Student: The target is a Fis family transcriptional regulator from Gammaproteobacteria.

Target sequence: MKKSEKKINNQLLKALTEACEASLERFDGFVWLTHFVNYSHFPDSLSVVCIFDTNRQLDNLRHSDNAGSMAQLIKQTLSAQGIEIKDINKHIRFDTEEACKKENAGKWNLRFNQRSAYH

Starting nanobody: EVQLVESGGGLVQPGGSLTLSCAASGSTSSLYWMAWYRQAPGKKRELVAGITSDRLELYMDSVKGRFTISRDNAKNSVYLQMNSLRAEDTAVYYCAASDFYAAVLKGGYWGQGTLVTVSS

The two are predicted to dock like this:
């Protein structure tokens, strides 16, 4: 990994850790988040996957101002680490523990590998 | 199907040093994230330091400059060198691992924890 790519990854890990901790406090049903990136196409390739517990809780988020609030939180934490994202909504994906349990027996590595949209 | 075994906890004086070790066994082929979390009495469990399989390191501000995380991918082991220990570092320290990064690790694998006490 190049020195510049290591710096970007460290910035991402720090920013998204802060975003995850803040999201746990603010959004009902939020459980965790992760990210995927191809450094050859950064920042366009950045994908942040936000995981909620149930489909209903995620639907509640999407039918409220909270989806926009979560997107702005993530953008702000990335910006605080020096990562500027023009349209944060293009980089955010949502999923649920409920869907993973039903479709993949709760195995997130299987689900992420099957869903190309996350990469 | 991954087991994590911590070692190295104990009683240490303020300003002292301690090394925590954690060995992973079982189906360890895809452990991307390995980390140390800690929980003091009456507090939430918090990330202390983490390291990726590419050996990129993340530290919480409270331990930066005092703690060093490292990993040996061949042994599937992660280490936490703790220097300049303070009373506020007293906690149960948990080793954790997962296929993906997560600051609050709900899935993944956890050790049983090892107690670190910093006291005169």

Tutor: All structures and binding effects discussed here are predicted by computation, not measured.

Student: Numbering each chain sequentially, the first trial puts leucine in place of the binder's Ala102, a CDR3 residue that only grazes target Trp32 and Leu33. What happens?

Tutor: Predicted affinity increases, and this becomes the current lead. Leucine reaches target Leu16, Thr17, Cys20 and Leu33, probably filling a largely hydrophobic patch that alanine cannot span.

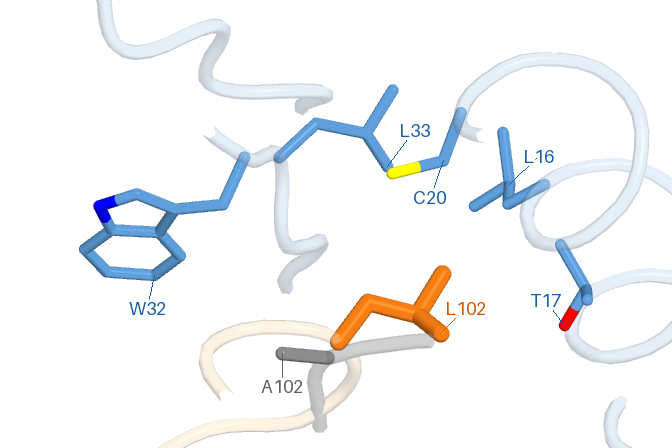
Leucine (orange) in place of Ala102 (gray), with target Leu16, Thr17, Cys20 and Leu33 (blue). The close-ups each come from a single predicted structure, whose polar contacts are dashed; the discussion ignores those that don't recur across predictions.

Student: In CDR3, Leu105 touches target Leu24, while Lys106 touches target Val31 and forms a salt bridge with Asp53. What about phenylalanine and methionine in their respective places?

Tutor: The pair is predicted to impair binding. Phenylalanine finds no steady partner, and methionine keeps Val31 but loses the salt bridge. Either loss could be responsible.

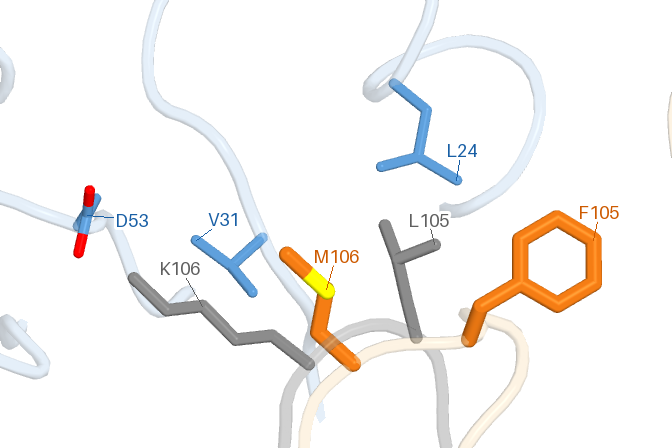
Phenylalanine in place of Leu105 and methionine in place of Lys106, with target Leu24, Val31 and Asp53.

Student: Next come phenylalanine in place of CDR2's Tyr59, which grazes target Lys14, valine in place of Leu102 on the hydrophobic patch, and tyrosine in place of Leu105 beside target Leu24.

Tutor: That is a predicted loss. No reliable bound arrangement emerges, so contacts cannot explain it.

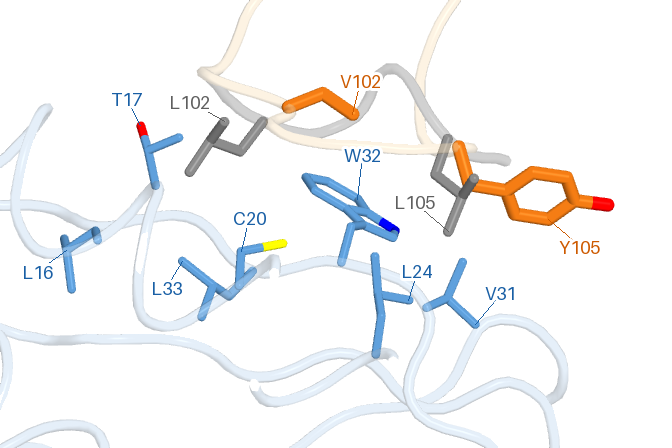
Valine in place of Leu102 and tyrosine in place of Leu105, with target Leu16, Cys20, Leu24 and Leu33.

Student: CDR3's Tyr101 rests against target Leu13 and His35, hydrogen-bonds to Thr17 and the Leu13 backbone, and bonds through its own backbone to Thr34. What about glutamate in place of both Tyr101 and the unengaged Asp99, plus proline in place of Leu102?

Tutor: Together they are predicted to destabilize the complex. Glu99 gains a hydrogen bond to target Asn109, but Glu101 loses tyrosine's side-chain bonds and Pro102 loses target Cys20. A charge beside Leu13 may be costly, though no mutation is isolated.

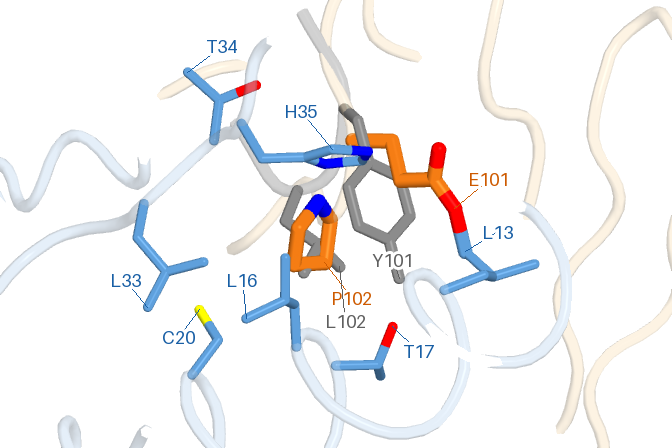
Glutamate in place of Tyr101 and proline in place of Leu102, with target Leu13, Thr17, Cys20 and His35.

Student: And valine in place of Leu58, which sits in CDR2 against target Leu13 and Lys14?

Tutor: Predicted affinity decreases. Valine keeps Leu13 but loses Lys14, apparently falling short in this pose.

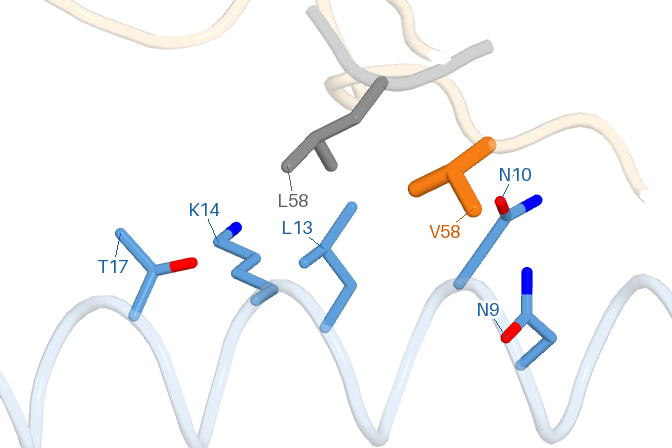
Valine in place of Leu58, with target Leu13 and Lys14.

Student: What about threonine in place of CDR2's Glu57, which has no steady partner, and phenylalanine in place of the hydrogen-bonding Tyr101?

Tutor: Predicted binding is about the same. Thr57 brushes target Asn10, while Phe101 keeps target Leu13 and the backbone bond to Thr34. The hydroxyl's bonds may be dispensable, or their loss offset.

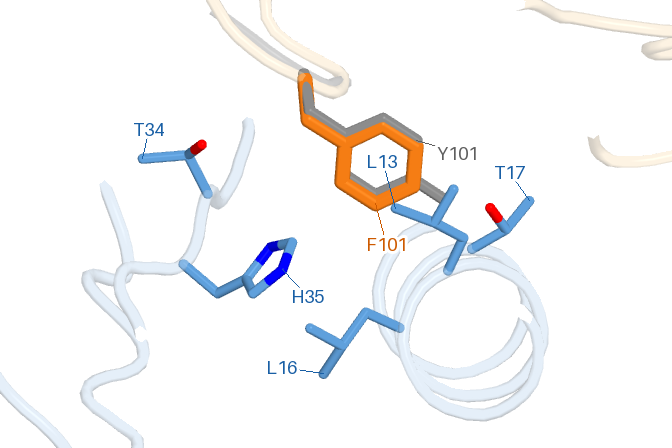
Phenylalanine in place of Tyr101, with target Leu13, Thr17, Thr34 and His35.

Student: Suppose the binder has leucine in place of Tyr59, near target Lys14, and isoleucine in place of Leu105, against target Leu24.

Tutor: There is little predicted change. Leu59 makes no lasting contact and Ile105 retains Leu24, so similar hydrophobic packing seems to suffice, although binder Tyr101 loses its backbone bond.

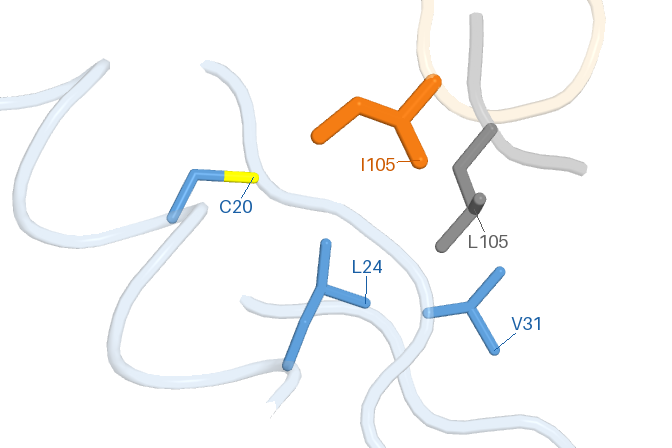
Isoleucine in place of Leu105, with target Cys20, Leu24 and Val31.

Student: What does phenylalanine in place of Tyr101 do alone, given tyrosine's bonds to target Leu13 and Thr17?

Tutor: Predicted affinity holds roughly level, and the current lead stays. The ring keeps only Leu13, but binder Glu57 and Lys106 gain contacts elsewhere, which may compensate.

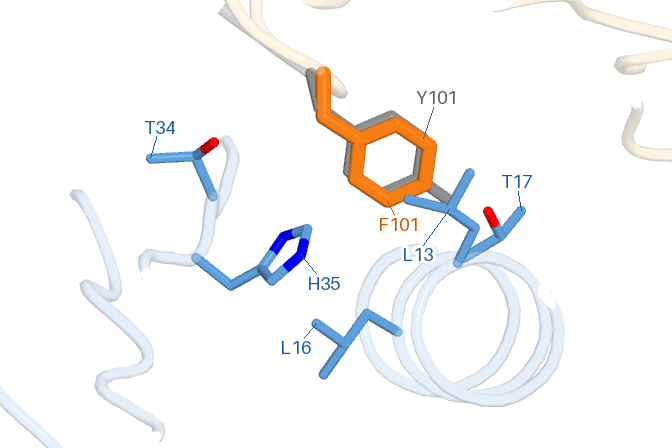
Phenylalanine in place of Tyr101, with target Leu13, Leu16, Thr17 and His35.

Student: Now that same mutation comes with isoleucine in place of Leu56, a CDR2 residue touching target Lys6 and Asn9.

Tutor: This is predicted to improve binding, and both mutations enter the current lead. Ile56 keeps those partners and adds target Met1 and Asn10, while Phe101 holds target Leu13 and Thr34. Since phenylalanine alone is neutral, isoleucine's differently branched shape probably makes the difference, at least in this pairing.

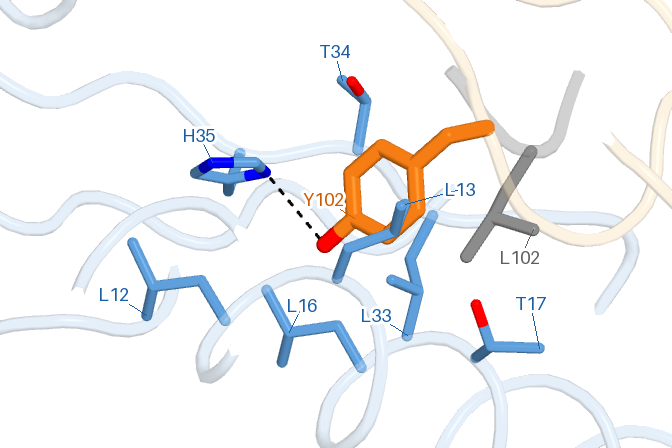
Tyrosine in place of Leu102, with target Leu13, Leu16 and His35.

Student: Just before that pairing comes a trial on the earlier lead, which still has Leu56 and Tyr101. It puts tyrosine in place of Leu102, on the hydrophobic patch, and leucine in place of Lys106, the partner of target Asp53. How does it fare?

Tutor: It is a predicted loss against that lead, and neither mutation is kept. Tyr102 shifts to target Leu13, Leu16 and His35, and Leu106 keeps target Val31 without the salt bridge. Ring bulk or lost charge could be responsible. The design carried forward therefore has Ile56, Phe101 and Leu102.

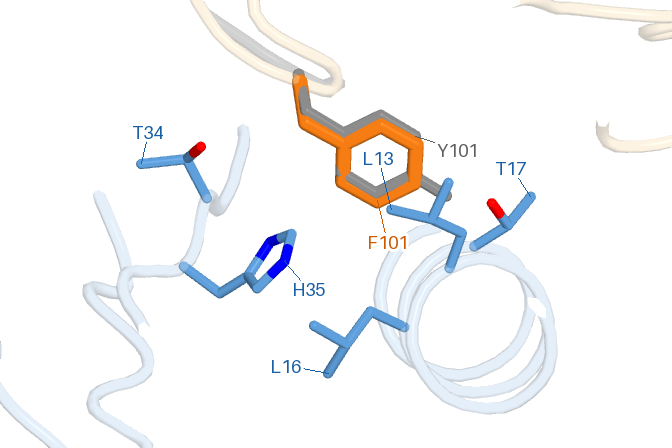
Phenylalanine in place of Tyr101 in the Ile56 design, with target Leu13, Thr34 and His35.

Student: In the current lead, Leu102 touches target Cys20 and Leu33, Val104 has no steady partner, and Lys106 touches target Val31 and Glu97. What about glycine, proline and tyrosine in their respective places?

Tutor: The trio is predicted to stabilize the complex and is carried forward. Gly102 makes little contact, but Pro104 settles against target Trp32 and Trp108, and Tyr106 lies against Glu97. Flexible glycine and rigid proline may reshape CDR3 to reach the tryptophans, though the credit cannot be divided.

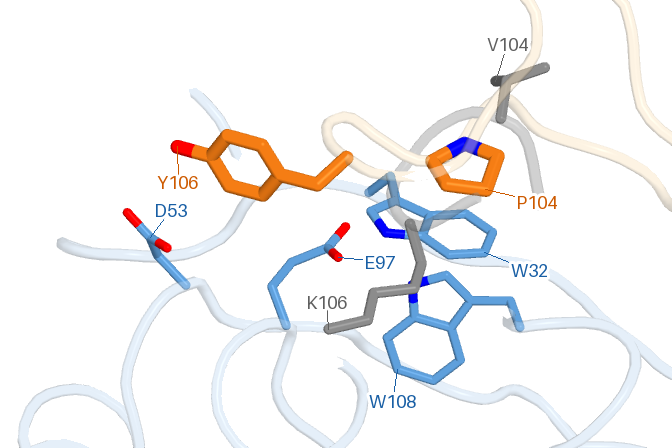
Proline in place of Val104 and tyrosine in place of Lys106, with the old binder overlaid on the new pose beside target Trp32, Glu97 and Trp108.

Student: Next is phenylalanine in place of CDR2's Asp54, whose backbone bonds to target Lys6, with glutamine in place of Tyr106, against target Glu97.

Tutor: Predicted affinity decreases sharply. Phe54 has no stable contact, and Gln106 only skims target Glu97, Lys101 and Trp108. Loosening both sites plausibly explains the drop.

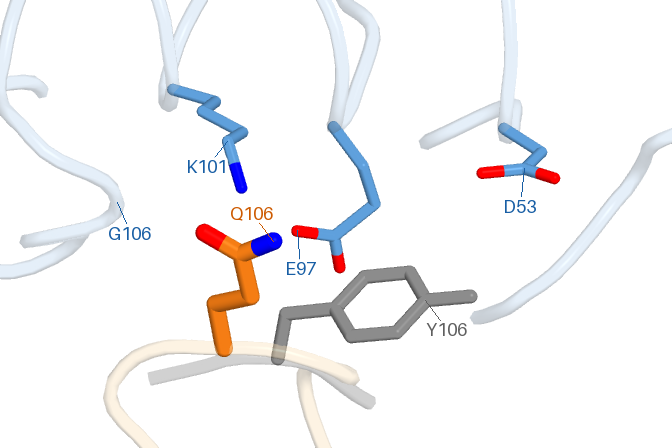
Glutamine in place of Tyr106, with target Asp53, Glu97 and Lys101.

Student: Asp99 now hydrogen-bonds to target Asn109, and Phe101 contacts target Leu13, Leu16, Thr17 and His35. What about serine and threonine in their respective places?

Tutor: The predicted loss is large. Ser99 lets go of Asn109. Thr101 hydrogen-bonds to target Thr34 and His35 but leaves the leucines, suggesting that polar bonds poorly replace a buried ring, though serine may share the blame.

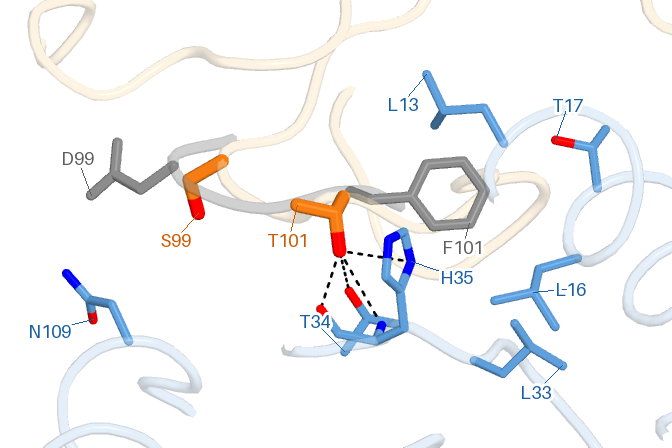
Serine in place of Asp99 and threonine in place of Phe101, with target Leu13, Thr34, His35 and Asn109.

Student: And just leucine in place of Asp99, the partner of target Asn109?

Tutor: It is predicted to impair binding. Leucine still touches Asn109, but its side chain cannot hydrogen-bond, which suggests that bond matters in this lead.

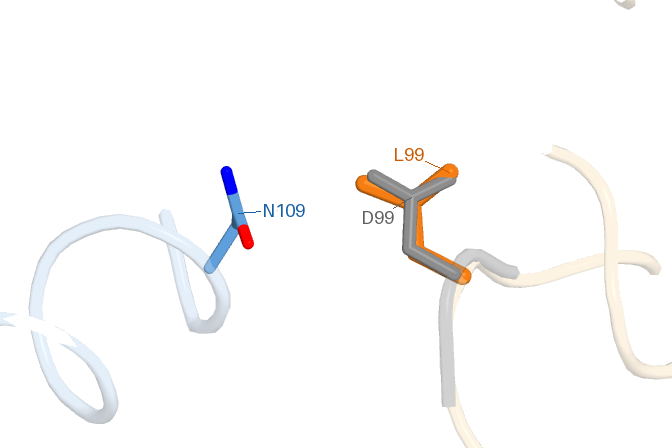
Leucine in place of Asp99, with target Asn109.

Student: Valine in place of Leu58 comes up again, with leucine still against target Leu13 and Lys14. What happens?

Tutor: This time it is a predicted gain, and it joins the current lead. Valine keeps both partners and adds target Thr17. The intervening mutations may have shifted the binder so that a shorter side chain fits.

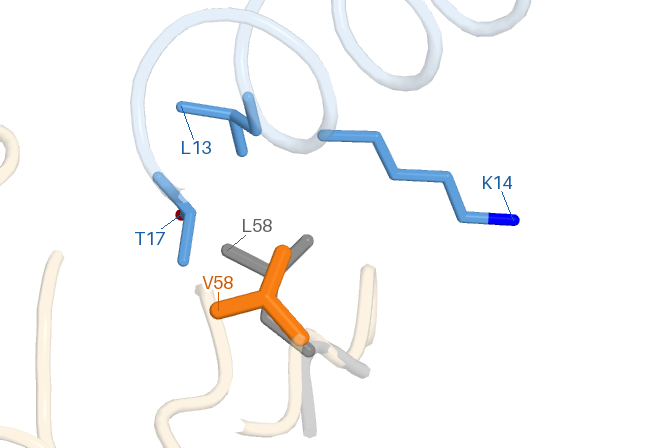
Valine in place of Leu58, with target Leu13, Lys14 and Thr17.

Student: What about tryptophan in place of Tyr106, against target Glu97?

Tutor: Predicted affinity decreases. Tryptophan also touches Glu97, so the contacts offer no clear explanation.

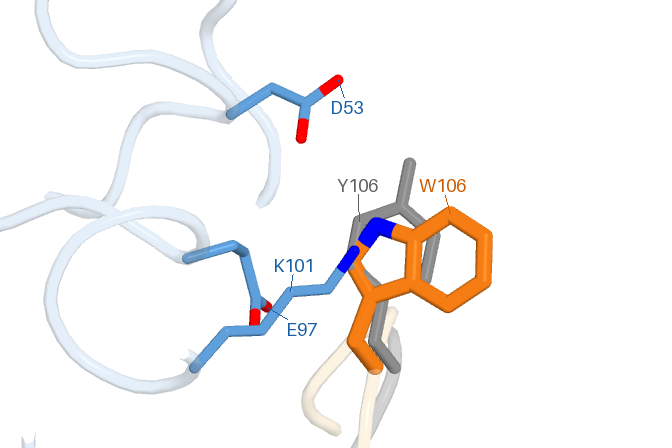
Tryptophan in place of Tyr106, with target Asp53, Glu97 and Lys101.

Student: How about threonine in place of Glu57, which grazes target Lys14, with arginine in place of that same Tyr106?

Tutor: They are predicted to destabilize the complex greatly. Thr57 only brushes target Asn10 and Lys14, while Arg106 leaves Glu97 for target Val31 and Trp32. Losing the ring's packing may contribute.

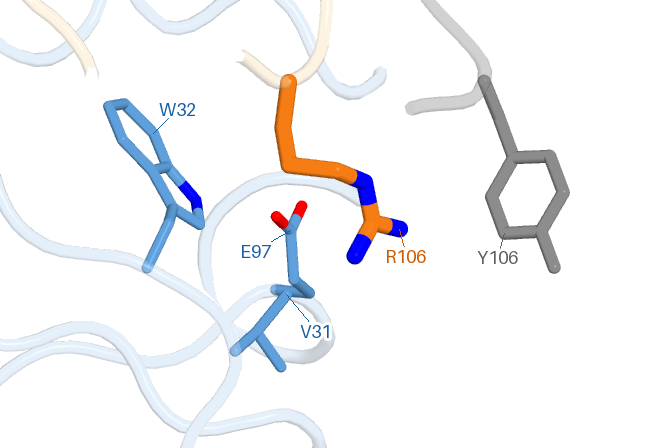
Arginine in place of Tyr106, with the old binder overlaid on the new pose beside target Val31, Trp32 and Glu97.

Student: And arginine in place of Tyr106 alone, next to target Glu97?

Tutor: Again the predicted loss is large, so this mutation suffices. Arginine touches target Val31 instead of pairing with Glu97, and binder Pro104 loses target Trp108. Tyrosine's shape may help seat the loop.

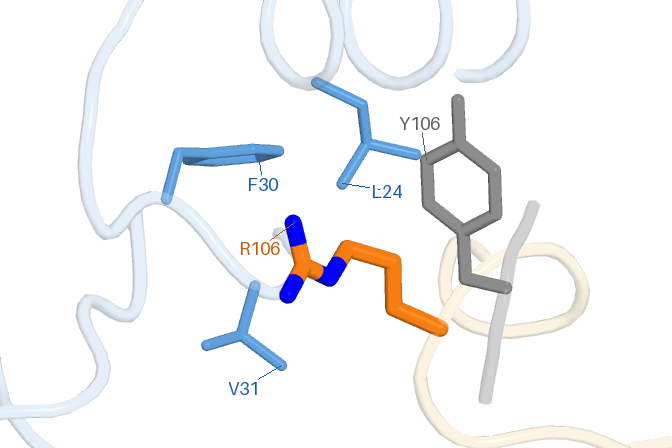
Arginine in place of Tyr106, with the old binder overlaid on the new pose beside target Leu24, Phe30 and Val31.

Student: Which design is best overall?

Tutor: The one with Ile56, Val58, Phe101, Gly102, Pro104 and Tyr106, predicted to bind far better than the start: EVQLVESGGGLVQPGGSLTLSCAASGSTSSLYWMAWYRQAPGKKRELVAGITSDRIEVYMDSVKGRFTISRDNAKNSVYLQMNSLRAEDTAVYYCAASDFFGAPLYGGYWGQGTLVTVSS

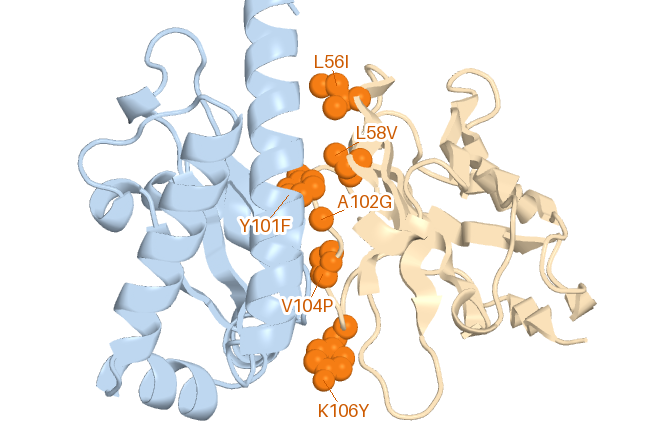
The final complex, with the target pale blue, the binder pale orange and mutated side chains as orange spheres.

Student: So what does this target want from a binder?

Tutor: The predictions favor branched hydrophobic residues in CDR2, Ile56 and Val58, along the target helix spanning Lys6 to Thr17. In CDR3, they favor Asp99 bonding to target Asn109, Phe100 and Pro104 against target Trp32 and Trp108, an aromatic ring at 101 against target Leu13, and Tyr106 against target Glu97.

They disfavor leucine at 99, arginine or tryptophan at 106 and, less certainly, small polar or charged residues at 101. Size depends on context: position 102 benefits from leucine early but accepts glycine alongside Pro104 and Tyr106, and valine at 58 is favored only in the later design.